# Designing a minibinder against an M15 family metallopeptidase

Target, an M15 family metallopeptidase: MASRSLLDLNPETRKRAEMFVAKCATFGIEVLIYCTYRSEKEQEVLYAQGRTTTGPNPRRSKPMGDIVTNARGGQSWHNFRAAFDFVPLVGGKAAWSDKGLYETCGKIAESLDLEWAGRWTGSLRETAHCQFREGLSLAQAVAKWRV

Starting minibinder, 68 residues: MEGFSPAAKERAARAIERRAERILRPPEQLVMFVRAAYFFAPGEELPEDATGEEALRRLREWLRRLRQ

Backbone model:
């Protein structure tokens, strides 16, 4: 089960996530952080969605589910406590389709040295995803952070 | 937030307050949020050893002043 707690982020990512939430609020935008740490096992389960008959969504999405990640266990910055997903709230409800709010929040994230995946192009664009890689490659992160 | 219109200050105050109130546990997360909010809205300082209760009290006082 993926965490929603900022306390499960590594120290440098947690600091920036805390500042992100606060800075959005100073612009009148409440955000919900709905994913932080995800284990490598959970990442493998997500990777299987849309690819196997034994995926995480057995009835509705197992054979006809959407592929939601191309990252296997150890290939997502969530696995290293270095990423979080957010959604802006409007009237206390998640505004999943509000592109303008996502872009505003994304720019706020970038002002805090977070990478906002809404800048990525093609099928890998993820408007909710922020990460802080500390200048490391995935291989370096595996060597440094894998427990 | 210097230079914000009264309406923008009210929106910010509401968002900050709602976020703080959603952080029921653990109190460490509330303290961290208040410190971050103060970084972007100067005029207050949170003691290094502040409890969650004290952090919330100081935050509400600051937001009251912001709304004036």
């Amino acid at each position: 089960m993926a965490s929603r707690s900022l306390l499960d982020l590594n120290p440098e990512t947690r600091k920036r996530a805390e500042m992100f939430v606060a800075k959005c609020a100073t612009f009148g935008i409440e955000v919900l952080i709905y994913c932080t740490y995800r284990s490598e096992k959970e990442q493998e389960v997500l990777y299987a969605q849309g690819r196997t008959t034994t995926g995480p969504n057995p009835r509705r999405s197992k054979p006809m589910g959407d592929i939601v990640t191309n990252a296997r266990g150890g290939q997502s910055w969530h696995n290293f406590r270095a990423a979080f997903d957010f959604v802006p709230l409007v009237g206390g409800k998640a505004a999943w389709s509000d592109k303008g709010l996502y872009e505003t929040c994304g720019k706020i994230a970038e002002s805090l040295d977070l990478e906002w995946a809404g800048r990525w192009t093609g099928s890998l664009r993820e408007t909710a995803h922020c990460q802080f890689r500390e200048g490391l490659s995935l291989a370096q992160a595996v060597a440094k952070w894998r427990v | 937030m210097e230079g914000f219109s009264p309406a923008a200050k009210e929106r910010a105050a509401r968002a900050i307050e709602r976020r703080a109130e959603r952080i029921l546990r653990p109190p460490e997360q509330l303290v961290m949020f208040v410190r971050a909010a103060y970084f972007f809205a100067p005029g207050e300082e949170l003691p290094e050893d502040a409890t969650g209760e004290e952090a919330l009290r100081r935050l509400r006082e600051w937001l009251r002043r912001l709304r004036q």

The site centred on a helical stretch of the target, E18 to F27, and the loop after it, G28 to E30. The binder's first helix lay against target V21, A25, T26 and that loop. Its second helix ran along target E18, M19, A22 and K23, and its N-terminal loop reached target T26. Nothing was measured experimentally; all structures and binding effects were computed predictions. Each variant was made from the running best, initially the starting design, and compared with it.

## The N-terminal loop and the first helix

The first variant carried M1H, in the binder's N-terminal loop, where methionine had rested against target T26. It was predicted to bind much more weakly. The variant could not be placed on the target with confidence, so there were no new contacts to explain the loss. The starting design stayed the running best.

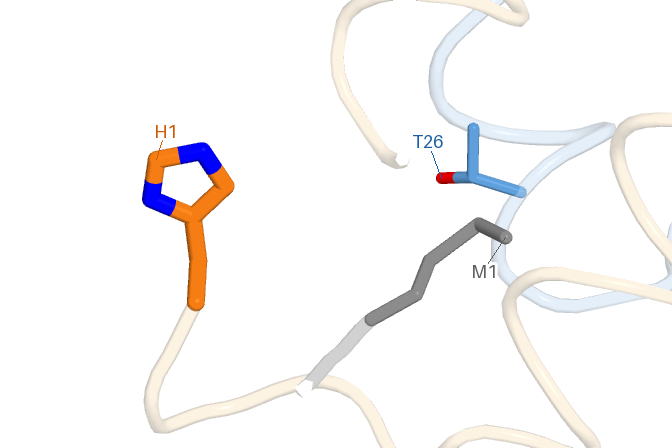
M1H near target T26, with the variant laid onto the earlier pose, the old side chain in gray, the new one in orange and the target residue in blue. Throughout, dashed lines are the polar contacts of just the one model drawn; the description keeps to bonds found in a majority of the models.

R19V changed a first-helix arginine that had touched target V21. Predicted affinity was higher, and this variant became the running best. Valine kept the V21 contact and added target E30. Binder R18 also met E30, while binder M1, R22 and M32 lost their packing against target T26, E30 and L7, respectively. A nonpolar side chain probably suited the spot beside V21 better than a long, charged one.

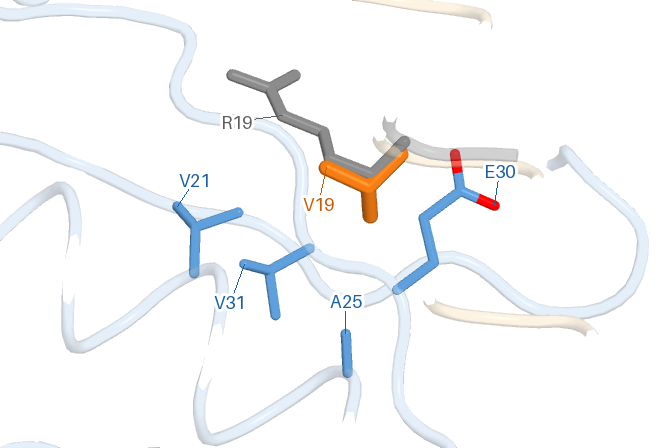
R19V with target V21, A25, E30 and V31.

One turn earlier in that helix, I16W replaced an isoleucine lying against target A25 and T26. The result was a large predicted loss. Tryptophan touched target A22 and A25 and hydrogen-bonded to T26, but other contacts shifted. Binder F33 traded target A22 for L6 and E18, binder V19 left target E30, and binder F40 left target L112. The bulky ring may have displaced its neighbours at a cost that the hydrogen bond could not repay.

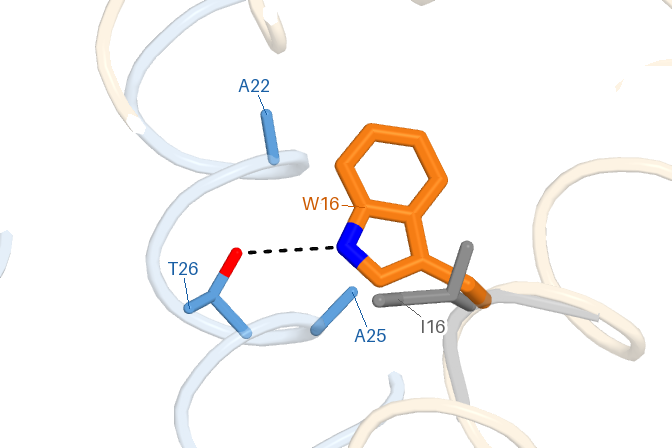
I16W with target A22, A25 and T26.

M1Q altered the binder's first residue, which by now only grazed target T26. This edit was predicted to impair binding, and methionine was kept. Glutamine did settle against target F27, so the contacts offered no clear reason for the loss.

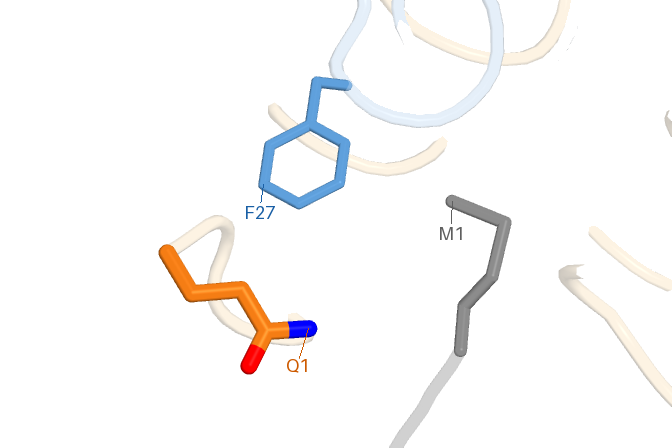
M1Q near target F27, with the old binder laid onto the new pose.

## The second helix against the target helix

Binder A36 made only faint contact with target E18, M19 and A22, and the next variant carried A36I. It was predicted to bind more tightly, so the edit joined R19V in the running best. Isoleucine packed against those same target residues. Nearby, binder F33 moved from target V21 to A25, and binder F39 loosened from target M19. The larger side chain likely filled space that alanine had left empty. Even a glutamate such as E18 can contribute to such packing through the carbon atoms of its side chain.

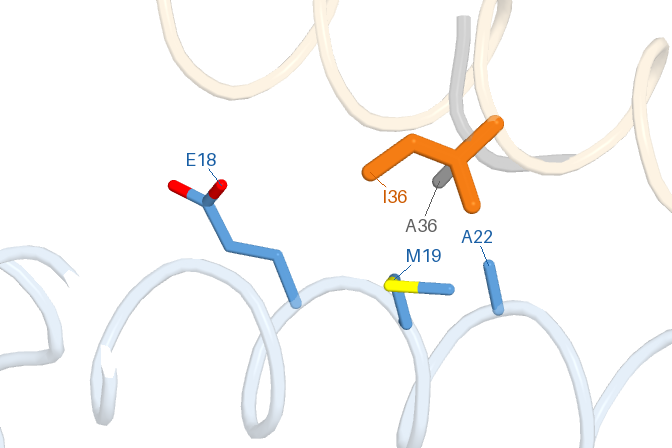
A36I with target E18, M19 and A22.

A turn farther along, F40I replaced a phenylalanine in contact with target M19, K23, T26 and L112. Predicted affinity was much lower. Isoleucine retained K23 and T26 and picked up target A22, but no longer reached M19 or L112. Both side chains are hydrophobic, which suggested that the ring's breadth and reach were what mattered here.

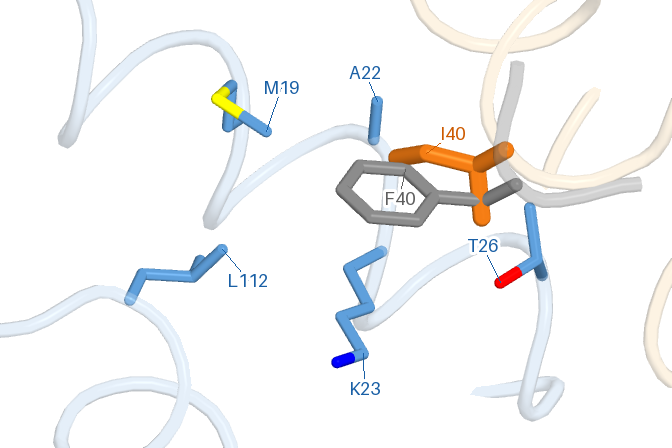
F40I with target M19, A22, K23, T26 and L112.

A37I changed a binder alanine that had just brushed target A22 and T26. This brought a predicted gain, and the running best now held R19V, A36I and A37I. Isoleucine sat against target A22, although binder F33 lost target A25 and binder F40 lost target T26. An alanine on a helix surface leaves room for a partner's side chain, and covering A22 more fully may have outweighed the lost contacts.

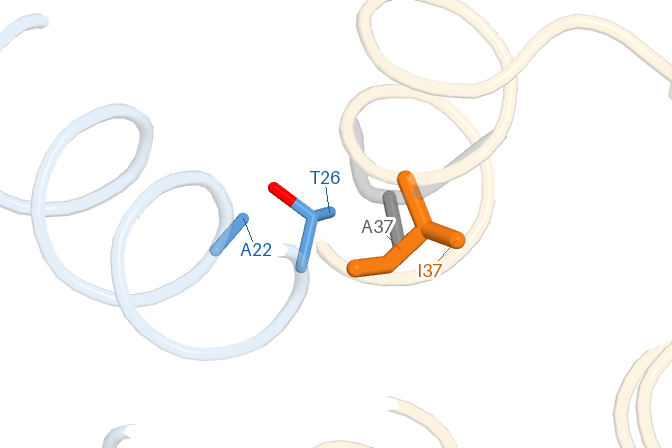
A37I with target A22 and T26.

## The end of the target helix and the loop beyond it

In the binder's N-terminal loop, F4P removed a phenylalanine that had leaned on target F27. The variant was predicted to bind more weakly. Proline found no consistent contact with the target. Losing the pairing of aromatic rings was the simplest explanation, though proline's constrained backbone could also have reshaped the loop.

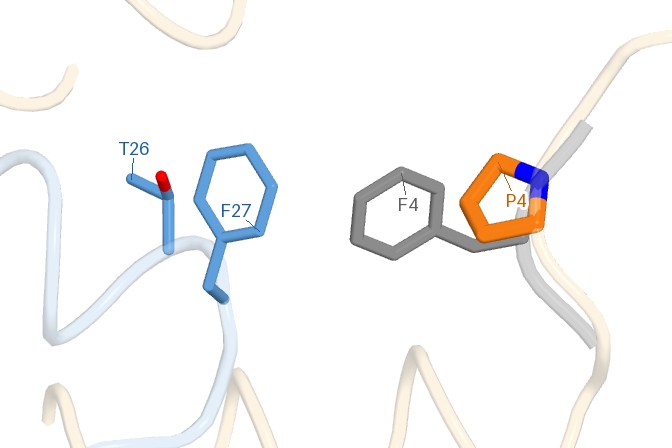
F4P with target T26 and F27.

V19M exchanged the binder valine that touched target V21 and E30. Predicted affinity was essentially unchanged, and valine stayed in the running best. Methionine touched the same residues. The position seemed to accept either a short, branched nonpolar side chain or a longer, flexible one.

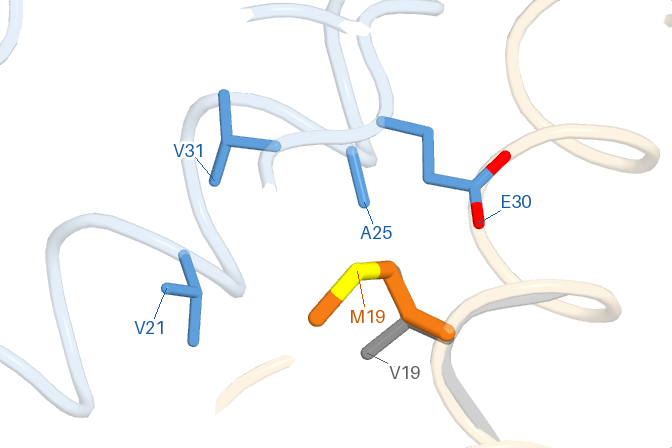
V19M with target V21, A25, E30 and V31.

A15R replaced a first-helix alanine lying against target A25, G28 and I29, where the target helix gave way to the loop. The edit was predicted to impair binding severely. No reliable bound arrangement emerged, leaving the reason uncertain. A glycine such as G28 lets a partner helix approach closely, and there may have been no room for arginine.

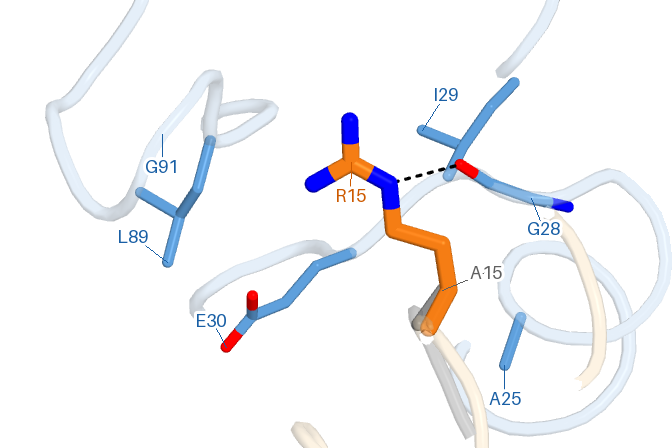
A15R with target A25, G28, I29, E30, L89 and G91.

I16W was then made on the running best that included A36I and A37I, with binder I16 still against target A25 and T26. Predicted affinity was again far lower. Tryptophan made the same contacts as before, including the hydrogen bond to T26. This time binder I37 lost target A22 and binder F40 lost target M19. In both backgrounds the ring reached A22 as a second-helix residue left it, suggesting competition for the same space.

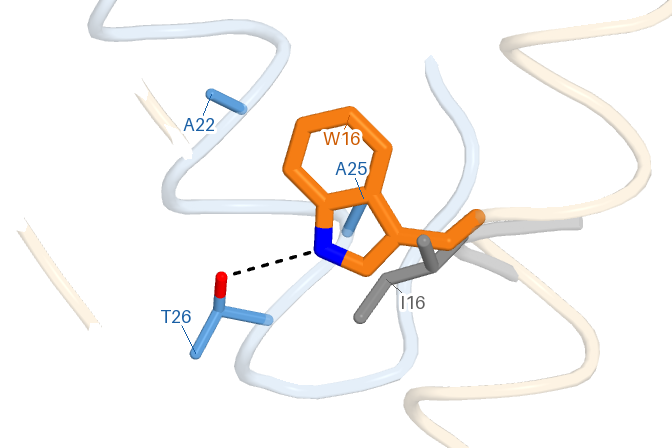
I16W with target A22, A25 and T26.

V19R restored the binder's original arginine in place of the valine beside target V21 and E30. A predicted loss followed. Arginine touched only V21, and binder A15 slipped away from target I29. No salt bridge formed between the new arginine and E30, despite their opposite charges. Together with the methionine variant, this pointed to a preference for nonpolar character more than for small size.

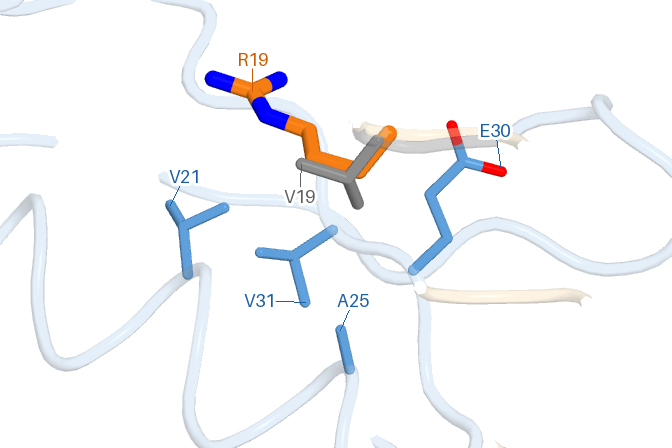
V19R with target V21, A25, E30 and V31.

Next door, R18N shortened a binder arginine that had lain against target E30. Predicted binding was about the same, so arginine was retained. Asparagine kept the contact and added a hydrogen bond to E30, while binder A15 lost target I29. These changes may have offset each other, and a positive charge appeared dispensable at this position.

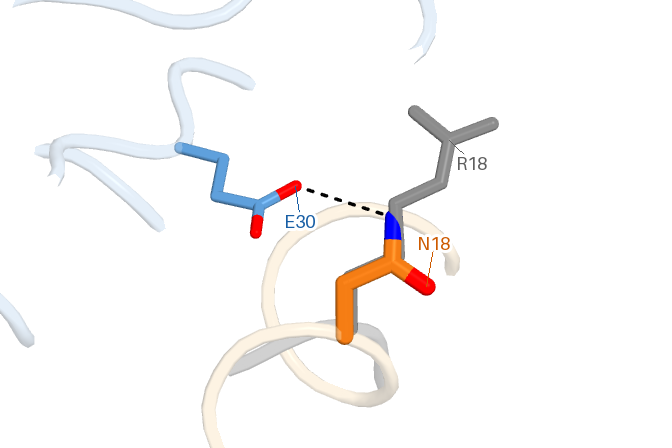
R18N with target E30.

R18Y put tyrosine in place of that same arginine beside target E30. This variant was predicted to bind far more weakly. Tyrosine still touched E30, but binder R22 lost both its packing and its salt bridge there, and binder A15 shifted from target I29 to E30. The rigid ring probably disrupted a neighbouring charge pair that flexible arginine and small asparagine had both left intact.

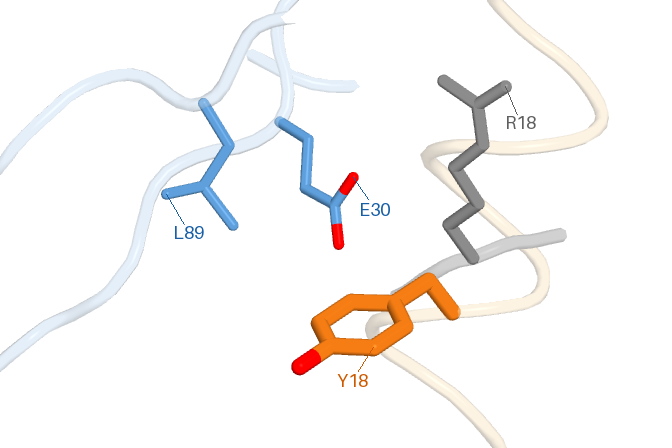
R18Y with target E30 and L89.

## Packing along both binder helices

I36V trimmed one carbon from the binder isoleucine that spanned target E18, M19 and A22. Predicted affinity was lower. Valine held M19 and A22 but lost E18, while binder F40 gained contact with target A22. Like alanine, valine seemed too short to fill this space as isoleucine did.

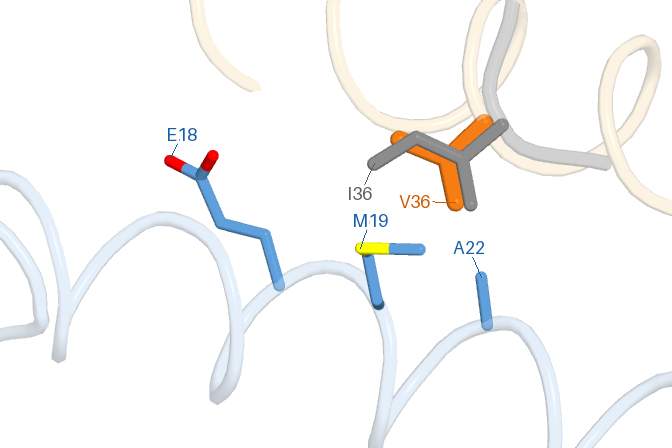
I36V with target E18, M19 and A22.

In the first helix, A15P changed the alanine facing target A25, G28 and I29. The predicted loss was large. Proline touched only G28, binder F4 moved from target F27 to T26, and binder R22 no longer packed against target E30. Proline lacks the backbone NH used in helical hydrogen bonding, so it may have distorted a closely fitted helix. Arginine and proline could thus have spoiled the same close approach in different ways.

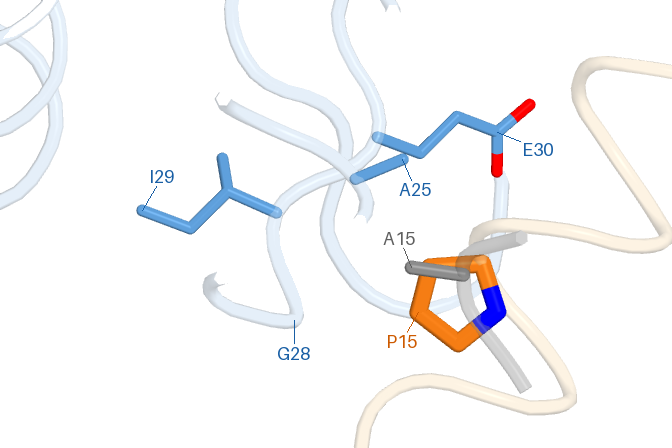
A15P with target A25, G28, I29 and E30.

F39Y added a hydroxyl to a second-helix ring that only skimmed target M19. It made no appreciable difference to predicted affinity and was not carried forward. Tyrosine touched M19 just as lightly, so the position was probably too peripheral for this small change to matter.

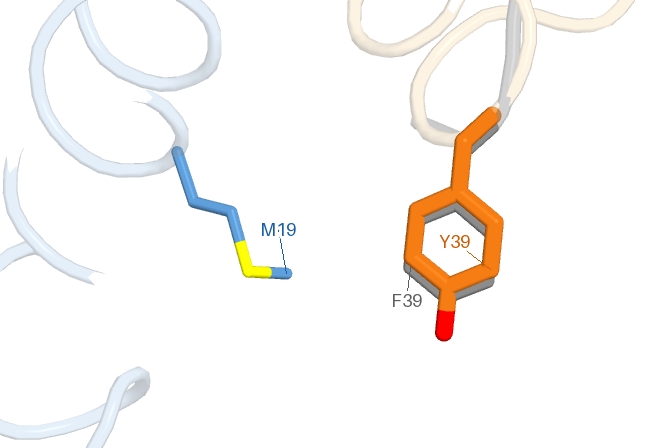
F39Y with target M19.

F33I replaced the second-helix phenylalanine resting on target A22. It was predicted to impair binding greatly. Isoleucine made no lasting contact with the target, and binder R22, on the other helix, lost its packing against target E30. The shorter side chain likely could not span the gap, and the ring may also have helped seat the two binder helices.

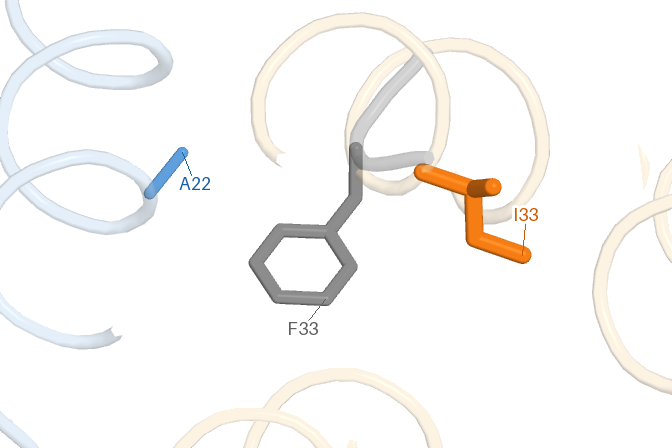
F33I with target A22.

## The whole interface

The overall best design carried R19V, A36I and A37I, and was predicted to bind much more tightly than the starting design.

Its sequence: MEGFSPAAKERAARAIERVAERILRPPEQLVMFVRIIYFFAPGEELPEDATGEEALRRLREWLRRLRQ

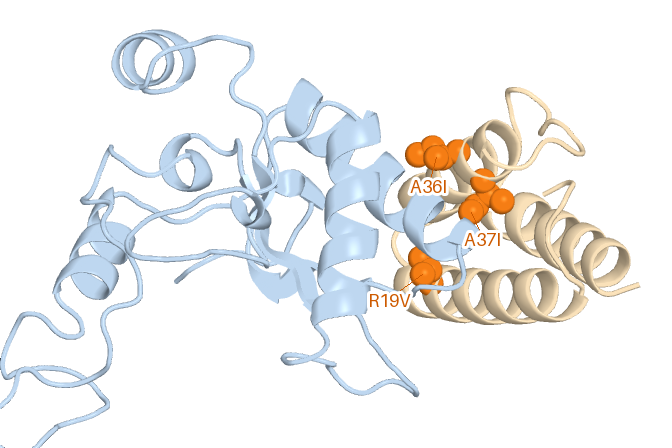
The final complex, with the target in pale blue, the binder in pale orange and the side chains changed by R19V, A36I and A37I as orange spheres.

The predictions favored hydrophobic side chains along the target helix, each sized to its position. On the binder's second helix, that meant isoleucine at 36 over target E18, M19 and A22, and isoleucine at 37 against A22. Phenylalanine was preferred at 33, also on A22, and at 40, where it reached target M19, K23 and L112. In the binder's N-terminal loop, the predictions favored keeping F4 against target F27 and, for less clear reasons, M1.

On the binder's first helix, they favored a small alanine at 15 against the start of the target loop, isoleucine at 16 on target A25 and T26, and valine or methionine at 19 beside target V21. Binder R22, never itself edited, formed a salt bridge with target E30 and a hydrogen bond to the backbone of target V31. Binder position 18 accepted arginine or asparagine, and 39 accepted phenylalanine or tyrosine.

The predictions argued against arginine or proline at binder position 15, tryptophan at 16, tyrosine at 18 and arginine at 19, and against shorter side chains at 33, 36 and 40. A new hydrogen bond was not enough for a predicted gain; the edits that earned one all added nonpolar packing at the edited position.